# Editing a minibinder against MopB

The starting design was a 66-residue minibinder that laid a helix, several strands and their loops against a largely helical face of the molybdenum-pterin-binding protein MopB, from Pseudomonadota.

Target sequence, possibly a single domain: MKSKVQFRLRIYRDESIAIGPGKIALLEAIAETGSISGAGRQLGMSYRRAWMLIDEMNRALASPAVNTATGGSHGGGTALTPVGEQLIKHYRAIESAARVAAAADISALTRLLAS

Starting design: DEEEYEGSSMTPLDLYKLGFEILYSDYPDDDTMIRLAKDKKGNKYIYVFKFDESKDRALVYKRIKL

Here is the predicted structure of the unmutated complex.
Amino acid sequence: MKSKVQFRLRIYRDESIAIGPGKIALLEAIAETGSISGAGRQLGMSYRRAWMLIDEMNRALASPAVNTATGGSHGGGTALTPVGEQLIKHYRAIESAARVAAAADISALTRLLAS
Amino acid sequence: DEEEYEGSSMTPLDLYKLGFEILYSDYPDDDTMIRLAKDKKGNKYIYVFKFDESKDRALVYKRIKL
Repeated sequence: MKSKVQFRLRIYRDESIAIGPGKIALLEAIAETGSISGAGRQLGMSYRRAWMLIDEMNRALASPAVNTATGGSHGGGTALTPVGEQLIKHYRAIESAARVAAAADISALTRLLAS
Repeated sequence: DEEEYEGSSMTPLDLYKLGFEILYSDYPDDDTMIRLAKDKKGNKYIYVFKFDESKDRALVYKRIKL
């Protein structure tokens, strides 16, 4: 069985998490489903909670990560902005780089686990 | 305040497209979002949105110009 290792980076703005694994997962779910309700269902969170996270992200950023898309059933669905796409790209790139750079220490830690 | 249920399909996200600055947000109950917003000219408004999860939207319910 392979060990499962997660990096959970949190970038704070003041005392609030501006960028973190929950918000990145929400952005990915919005990209996959094209809707906030679909993303909430996929992640097991309430519609209100999904809107609160979107609001927190958009307010923490110089430009919004999520906005309305043209061509939806009501004249617009939900889509990532270029900022939202860059957030996912860089967050996952940081995870990947960290996993590579820390491989020896990860191995040392996992060798301490019970067999 | 004259803008009530007028066929506005404006969502909270459309405020960003229109260049509003969001000064304050609150979520007083399960289906309501309140925003204090300022337009490009400096006019301030309280927007009240109601969630409609079945249609994947929150729509303006009320606007109060300050």

The binder's Pro12, Leu13, Met33 and Phe51 gathered around the target's Trp51, while its Ser25, Tyr27 and Arg35 made polar contacts with the target's Asp55. Every structure and change in binding here came from computation, not experiment.

## 1. P12Y/S25A

In the binder's helix, Pro12 rested on target Trp51, and in strand 2, Ser25 hydrogen-bonded to target Asp55. The mutant scored level with the start and was not kept. Tyr12 bonded to the target's Asp55 and Asn58, perhaps making up for the lost serine bond.

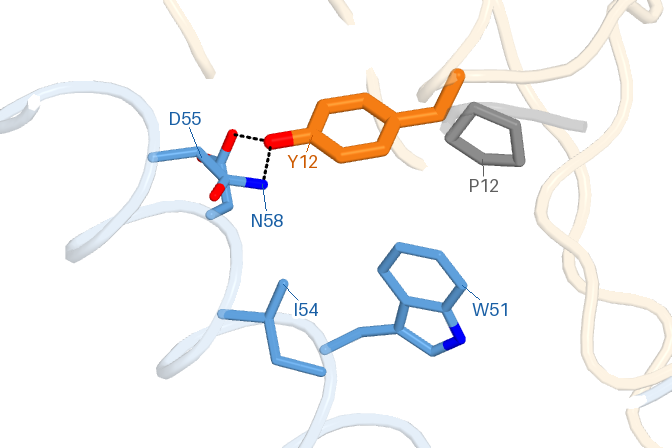
P12Y, with the old side chain gray, the new one orange, and target Trp51, Asp55 and Asn58 blue. Throughout, dashed lines are the polar contacts of just the one model drawn; a bond that most other predictions lack is treated as absent in the text.

## 2. L13K/D14R

Two helix residues became positively charged: Leu13, which lay against target Trp51 and Val66 through Thr68, and Asp14, which bonded to Thr68. The pair was predicted to diminish binding. The pose shifted, Lys13 reached only target Ala69, and Arg14 found no lasting partner. Lysine probably suited the leucine's nonpolar niche poorly.

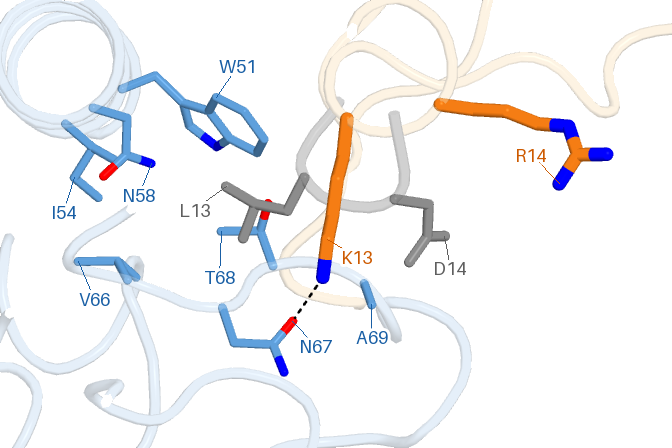
L13K/D14R beside target Trp51, Val66, Asn67, Thr68 and Ala69.

## 3. P12A/D26S

Alanine replaced Pro12, against target Trp51, and serine replaced strand 2's Asp26, which had no stable contact. This mutant scored above the start and became the best design so far. Ala12 still met Trp51, while binder Tyr16 and Asp56 gained hydrogen bonds to target Asp55 and Thr78, respectively. Either edit may have let the interface settle differently.

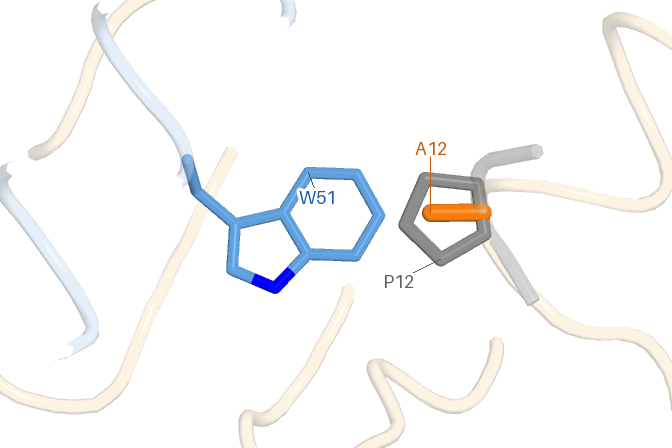
P12A beside target Trp51.

## 4. A12V/M33W

Both Ala12 and strand 3's Met33 touched target Trp51. Enlarging them was expected to give a much weaker binder. The new residues still reached Trp51, and Trp33 also met target Asp55, but binder Ser25 lost its bond there, suggesting crowding.

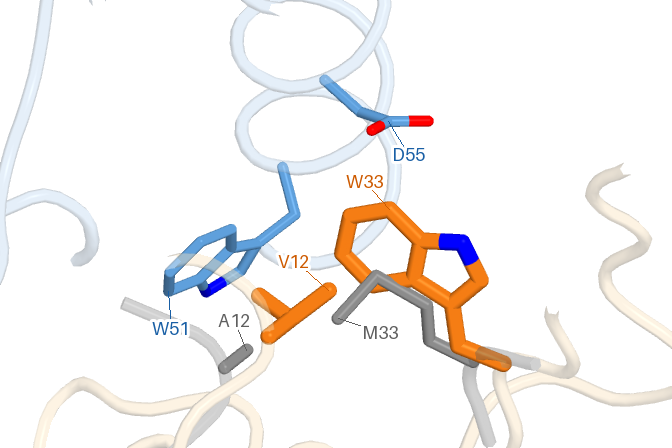
A12V/M33W with target Trp51 and Asp55.

## 5. L13A/E53Y

Leu13 sat against target Trp51, Asn67 and Thr68, and the binder's loop residue Glu53 against target Ser37 and Tyr47. Their replacement scored far below the best design so far. No reliable pose emerged. Losing the leucine's nonpolar bulk was one plausible cause, but the tyrosine could also have contributed.

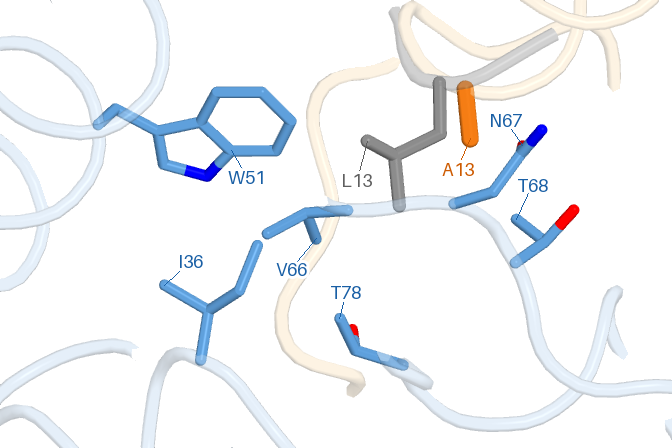
L13A, laid onto the earlier pose, near target Trp51, Asn67 and Thr68.

## 6. D56K/A58G

In strand 5, Asp56 hydrogen-bonded to the target's Tyr47, Thr78 and backbone at Ile36 and Ser37, while Ala58 touched target Trp51. The edits were predicted to diminish binding sharply, and the binder could not be placed with confidence. A lysine side chain cannot accept hydrogen bonds as aspartate does, and glycine may have loosened the strand.

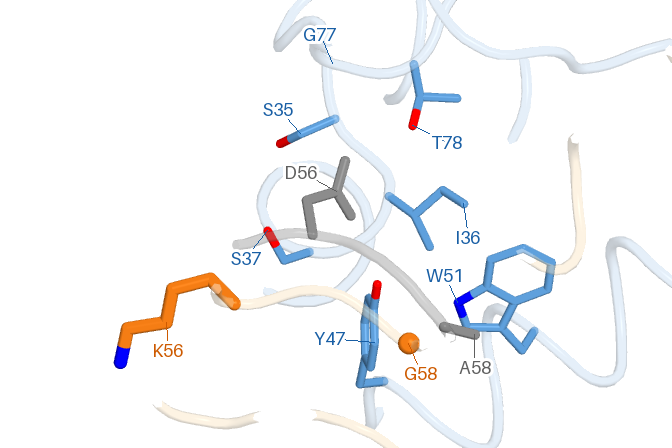
D56K/A58G, laid onto the earlier pose, with target Ile36, Ser37, Tyr47 and Trp51.

## 7. D52W/E53H

These edits removed two binder acids: strand 4's Asp52, which grazed target Tyr47, and Glu53, against target Ser37 and Tyr47. A much weaker binder was expected. Trp52 made no lasting contact and His53 kept only Tyr47. Giving up negative charge near target Arg41 may have been costly.

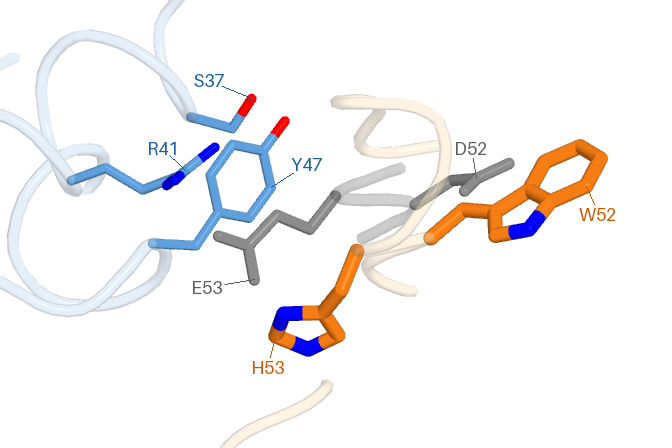
D52W/E53H near target Ser37, Arg41 and Tyr47.

## 8. M33F/V60L

Met33 leaned on target Trp51, whereas strand 5's Val60 had no regular partner. Predicted binding was about unchanged, and neither edit was retained. Phe33 touched target Trp51 and Asp55, and Leu60 remained unengaged, so position 33 apparently had room for a single ring.

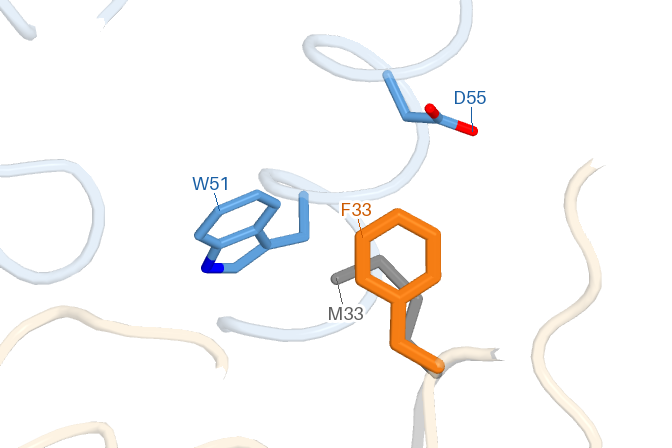
M33F with target Trp51 and Asp55.

## 9. F51G/R57Y

The binder's Phe51, in strand 4, covered target Tyr47, Arg48 and Trp51. Its Arg57, in strand 5, bonded to target Tyr47 and the His74 backbone. The mutant scored far below the best design so far and had no dependable pose. Glycine may have destabilized the sheet, though the arginine's loss could have mattered too.

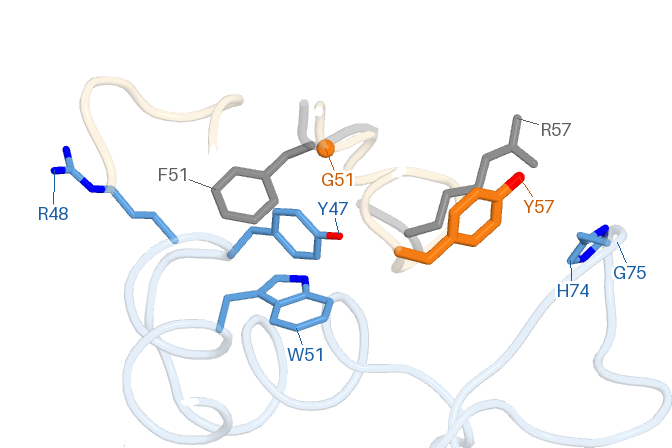
F51G/R57Y, laid onto the earlier pose, near target Tyr47, Arg48, Trp51 and His74.

## 10. T11I/L23S

Loop residue Thr11 only brushed target Thr68, as strand 2's Leu23 did target Arg59. Changing both was predicted to diminish binding greatly, leaving the pose uncertain. Such faint contacts did not explain this; perhaps the leucine supported the binder's own fold.

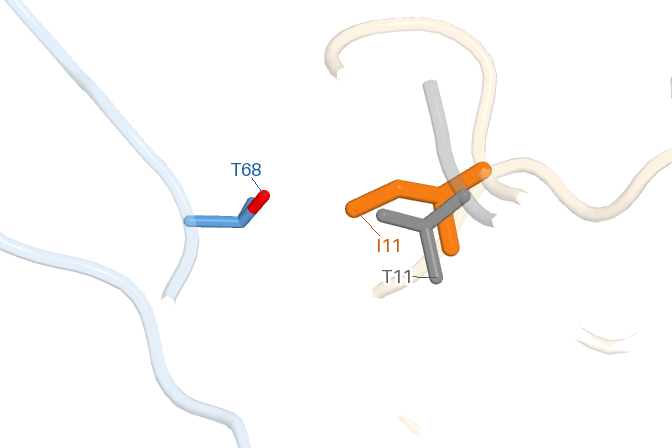
T11I beside target Thr68.

## 11. Y24Q/F51T

Strand 2's Tyr24 skimmed target Arg59, and Phe51 spanned target Tyr47, Arg48 and Trp51. This mutant scored on a par with the best design so far and was set aside. Gln24 still skimmed Arg59 and Thr51 touched only Tyr47, suggesting that a strand-friendly residue could stand in for the ring.

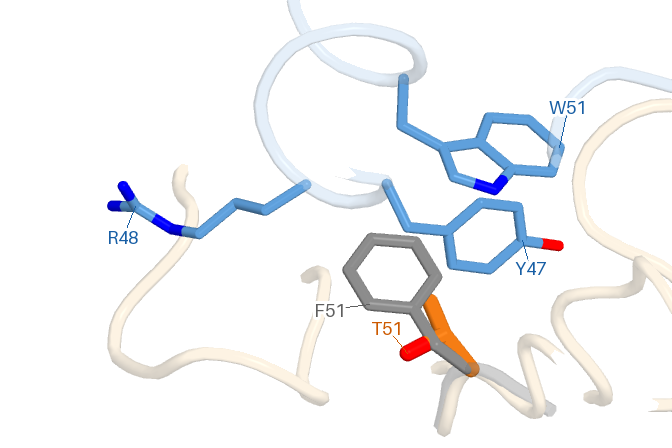
F51T with target Tyr47, Arg48 and Trp51.

## 12. Y5F/R35S

Tyr5, in a loop, had no steady partner, while strand 3's Arg35 formed a salt bridge with target Asp55. The edits were predicted to boost binding greatly, and both were carried forward. Neither new residue held a target contact, but binder Met33 now met Asp55, and binder Glu53 gained a hydrogen bond to target Ser37 and a salt bridge with target Arg41. Removing the long arginine may have allowed a better fit, although neither edit was tested alone.

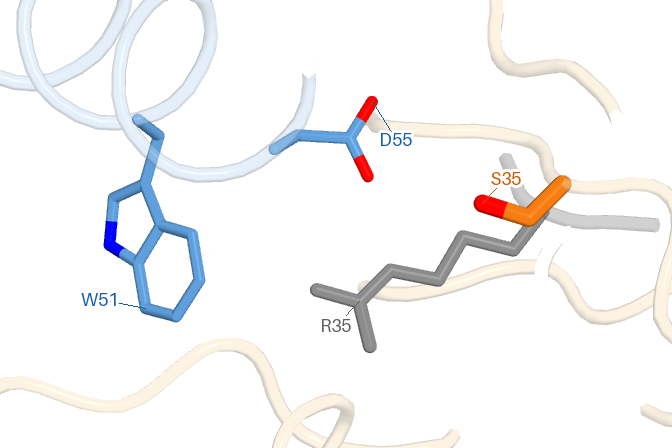
R35S near target Trp51 and Asp55.

## 13. E53N/A58T

Glu53 now engaged target Ser37, Arg41 and Tyr47, and Ala58 touched target Trp51. The mutant scored below the best design so far. Thr58 added bonds to Tyr47, but Asn53 lost touch with the target, probably lacking glutamate's reach and charge.

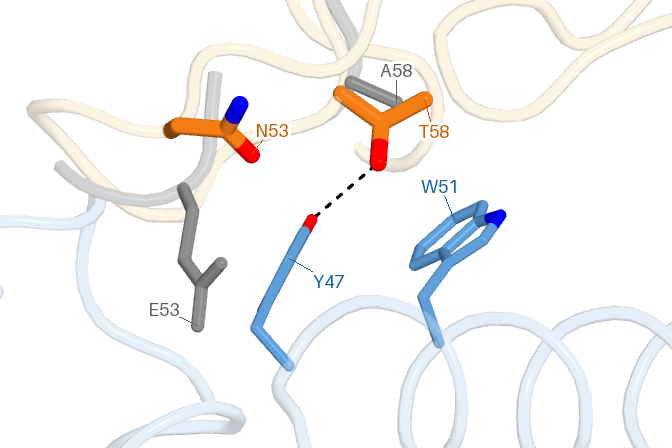
E53N/A58T, with the old binder laid onto the new pose, beside target Tyr47 and Trp51.

## 14. Y16F/Y27N

The helix's Tyr16 rested on target Asn58 and Pro64. Loop residue Tyr27 lay on target Met52, bonded to target Asp55 and, through its backbone, held target Arg48. This mutant was expected to be a far weaker binder. Phe16 kept its packing, but Asn27 missed Asp55, and binder Asp29 lost its backbone bond to Arg48, making position 27 the likelier cause.

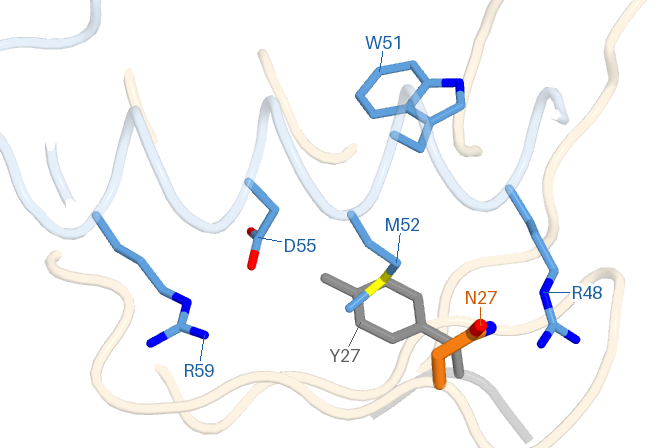
Y27N with target Arg48, Met52 and Asp55.

## 15. S25A/D31Y

Ser25 bonded to target Asp55, while loop residue Asp31 had no consistent contact. Replacing them was predicted to diminish binding. Ala25 merely grazed target Asp55 and Arg59, and Tyr31 found no partner. Unlike in the first mutant, no new bond replaced the serine's, which may explain the difference.

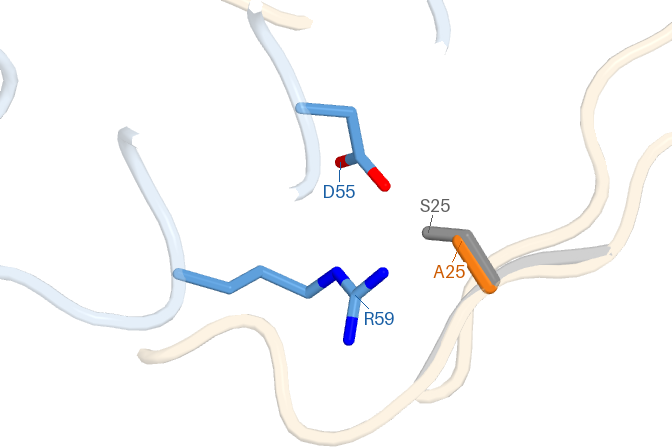
S25A near target Asp55 and Arg59.

## 16. Y27R/D30E

Within one binder loop, Tyr27 engaged target Arg48, Met52 and Asp55, and Asp30 brushed Arg48. The mutant scored far below the best design so far. Arg27 sat close to the positively charged Arg48, and repulsion plus the lost tyrosine contacts probably outweighed new Arg48 contacts from binder Glu30 and Asp31.

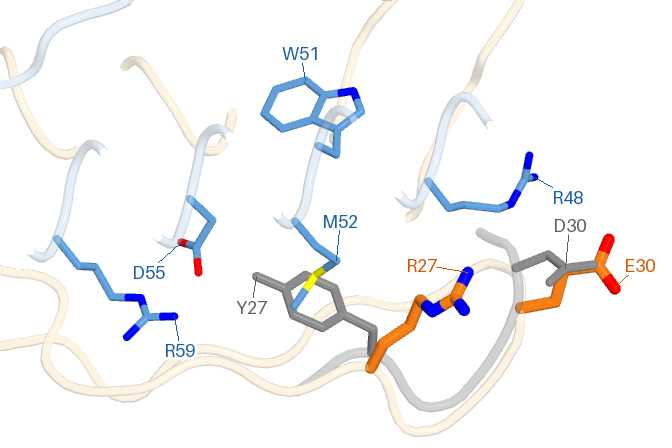
Y27R/D30E with target Arg48, Met52 and Asp55.

## 17. Y24L/Y27Q

Leucine replaced Tyr24, at the fringe of target Arg59, and glutamine replaced Tyr27, across target Met52 and Asp55. A weaker binder was expected. Leu24 remained peripheral, while Gln27 engaged only target Arg48, apparently unable to reproduce the ring's packing.

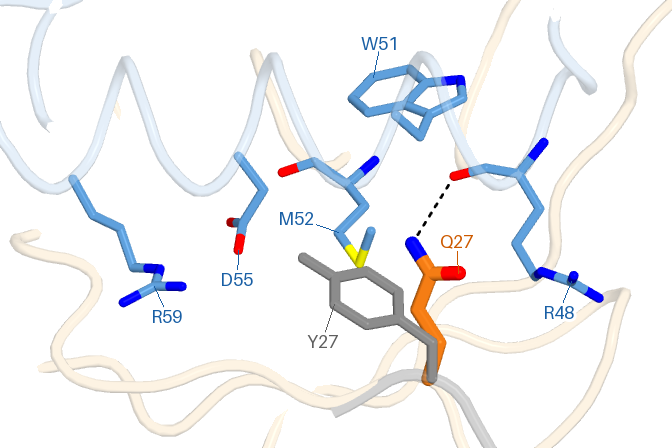
Y27Q beside target Arg48, Met52 and Asp55.

## 18. D52L/K55H

The binder's Asp52 lightly touched target Tyr47, as its loop residue Lys55 did target Gly76 and Gly77. This mutant scored below the best design so far. Those light contacts persisted, but neighboring Glu53 lost its bonds to target Ser37 and Arg41, suggesting a disturbed loop.

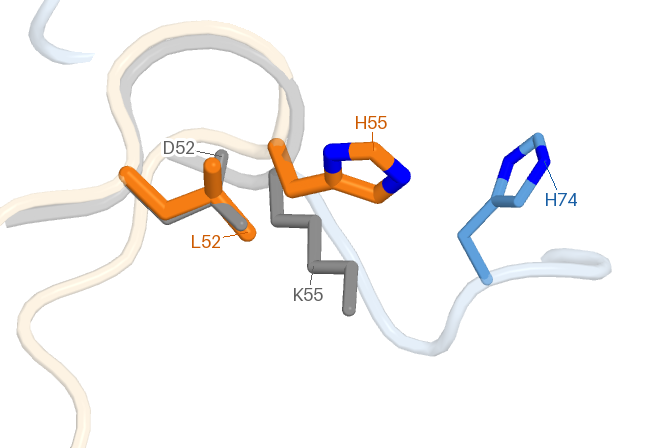
D52L/K55H with target His74.

## What MopB wants from a binder

The best design overall was mutant 12, carrying Y5F/P12A/D26S/R35S, and it scored far above the start.

Final design: DEEEFEGSSMTALDLYKLGFEILYSSYPDDDTMISLAKDKKGNKYIYVFKFDESKDRALVYKRIKL

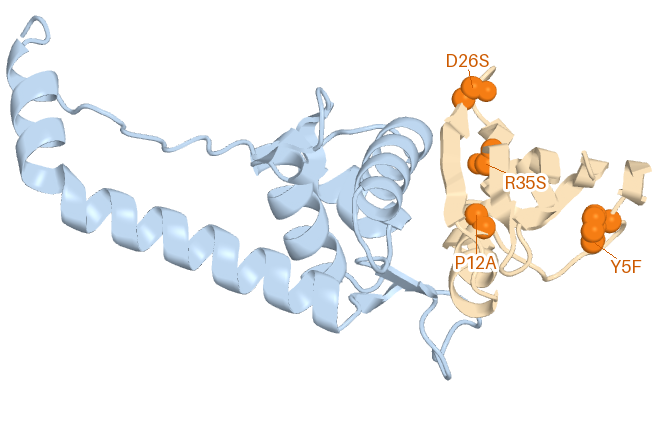
The final complex, with the target pale blue, the binder pale orange and side chains changed from the start as orange spheres.

The predictions favored a nonpolar Leu13 against target Trp51 and the nearby strand, a Ser25 hydroxyl for target Asp55, and a Tyr27 ring spanning target Met52 and Asp55. They also favored two binder acids: Glu53 for target Ser37 and Arg41, and Asp56 for the target backbone at Ile36 and Ser37. Small residues at binder positions 12 and 35 accompanied the gains, while position 33 tolerated phenylalanine and position 51 threonine.

Because the edits came in pairs, these preferences remained inferences. On the binder, the predictions argued against positive charge at 13, 27 or 56, tryptophan at 33, and glycine in the contacting strands.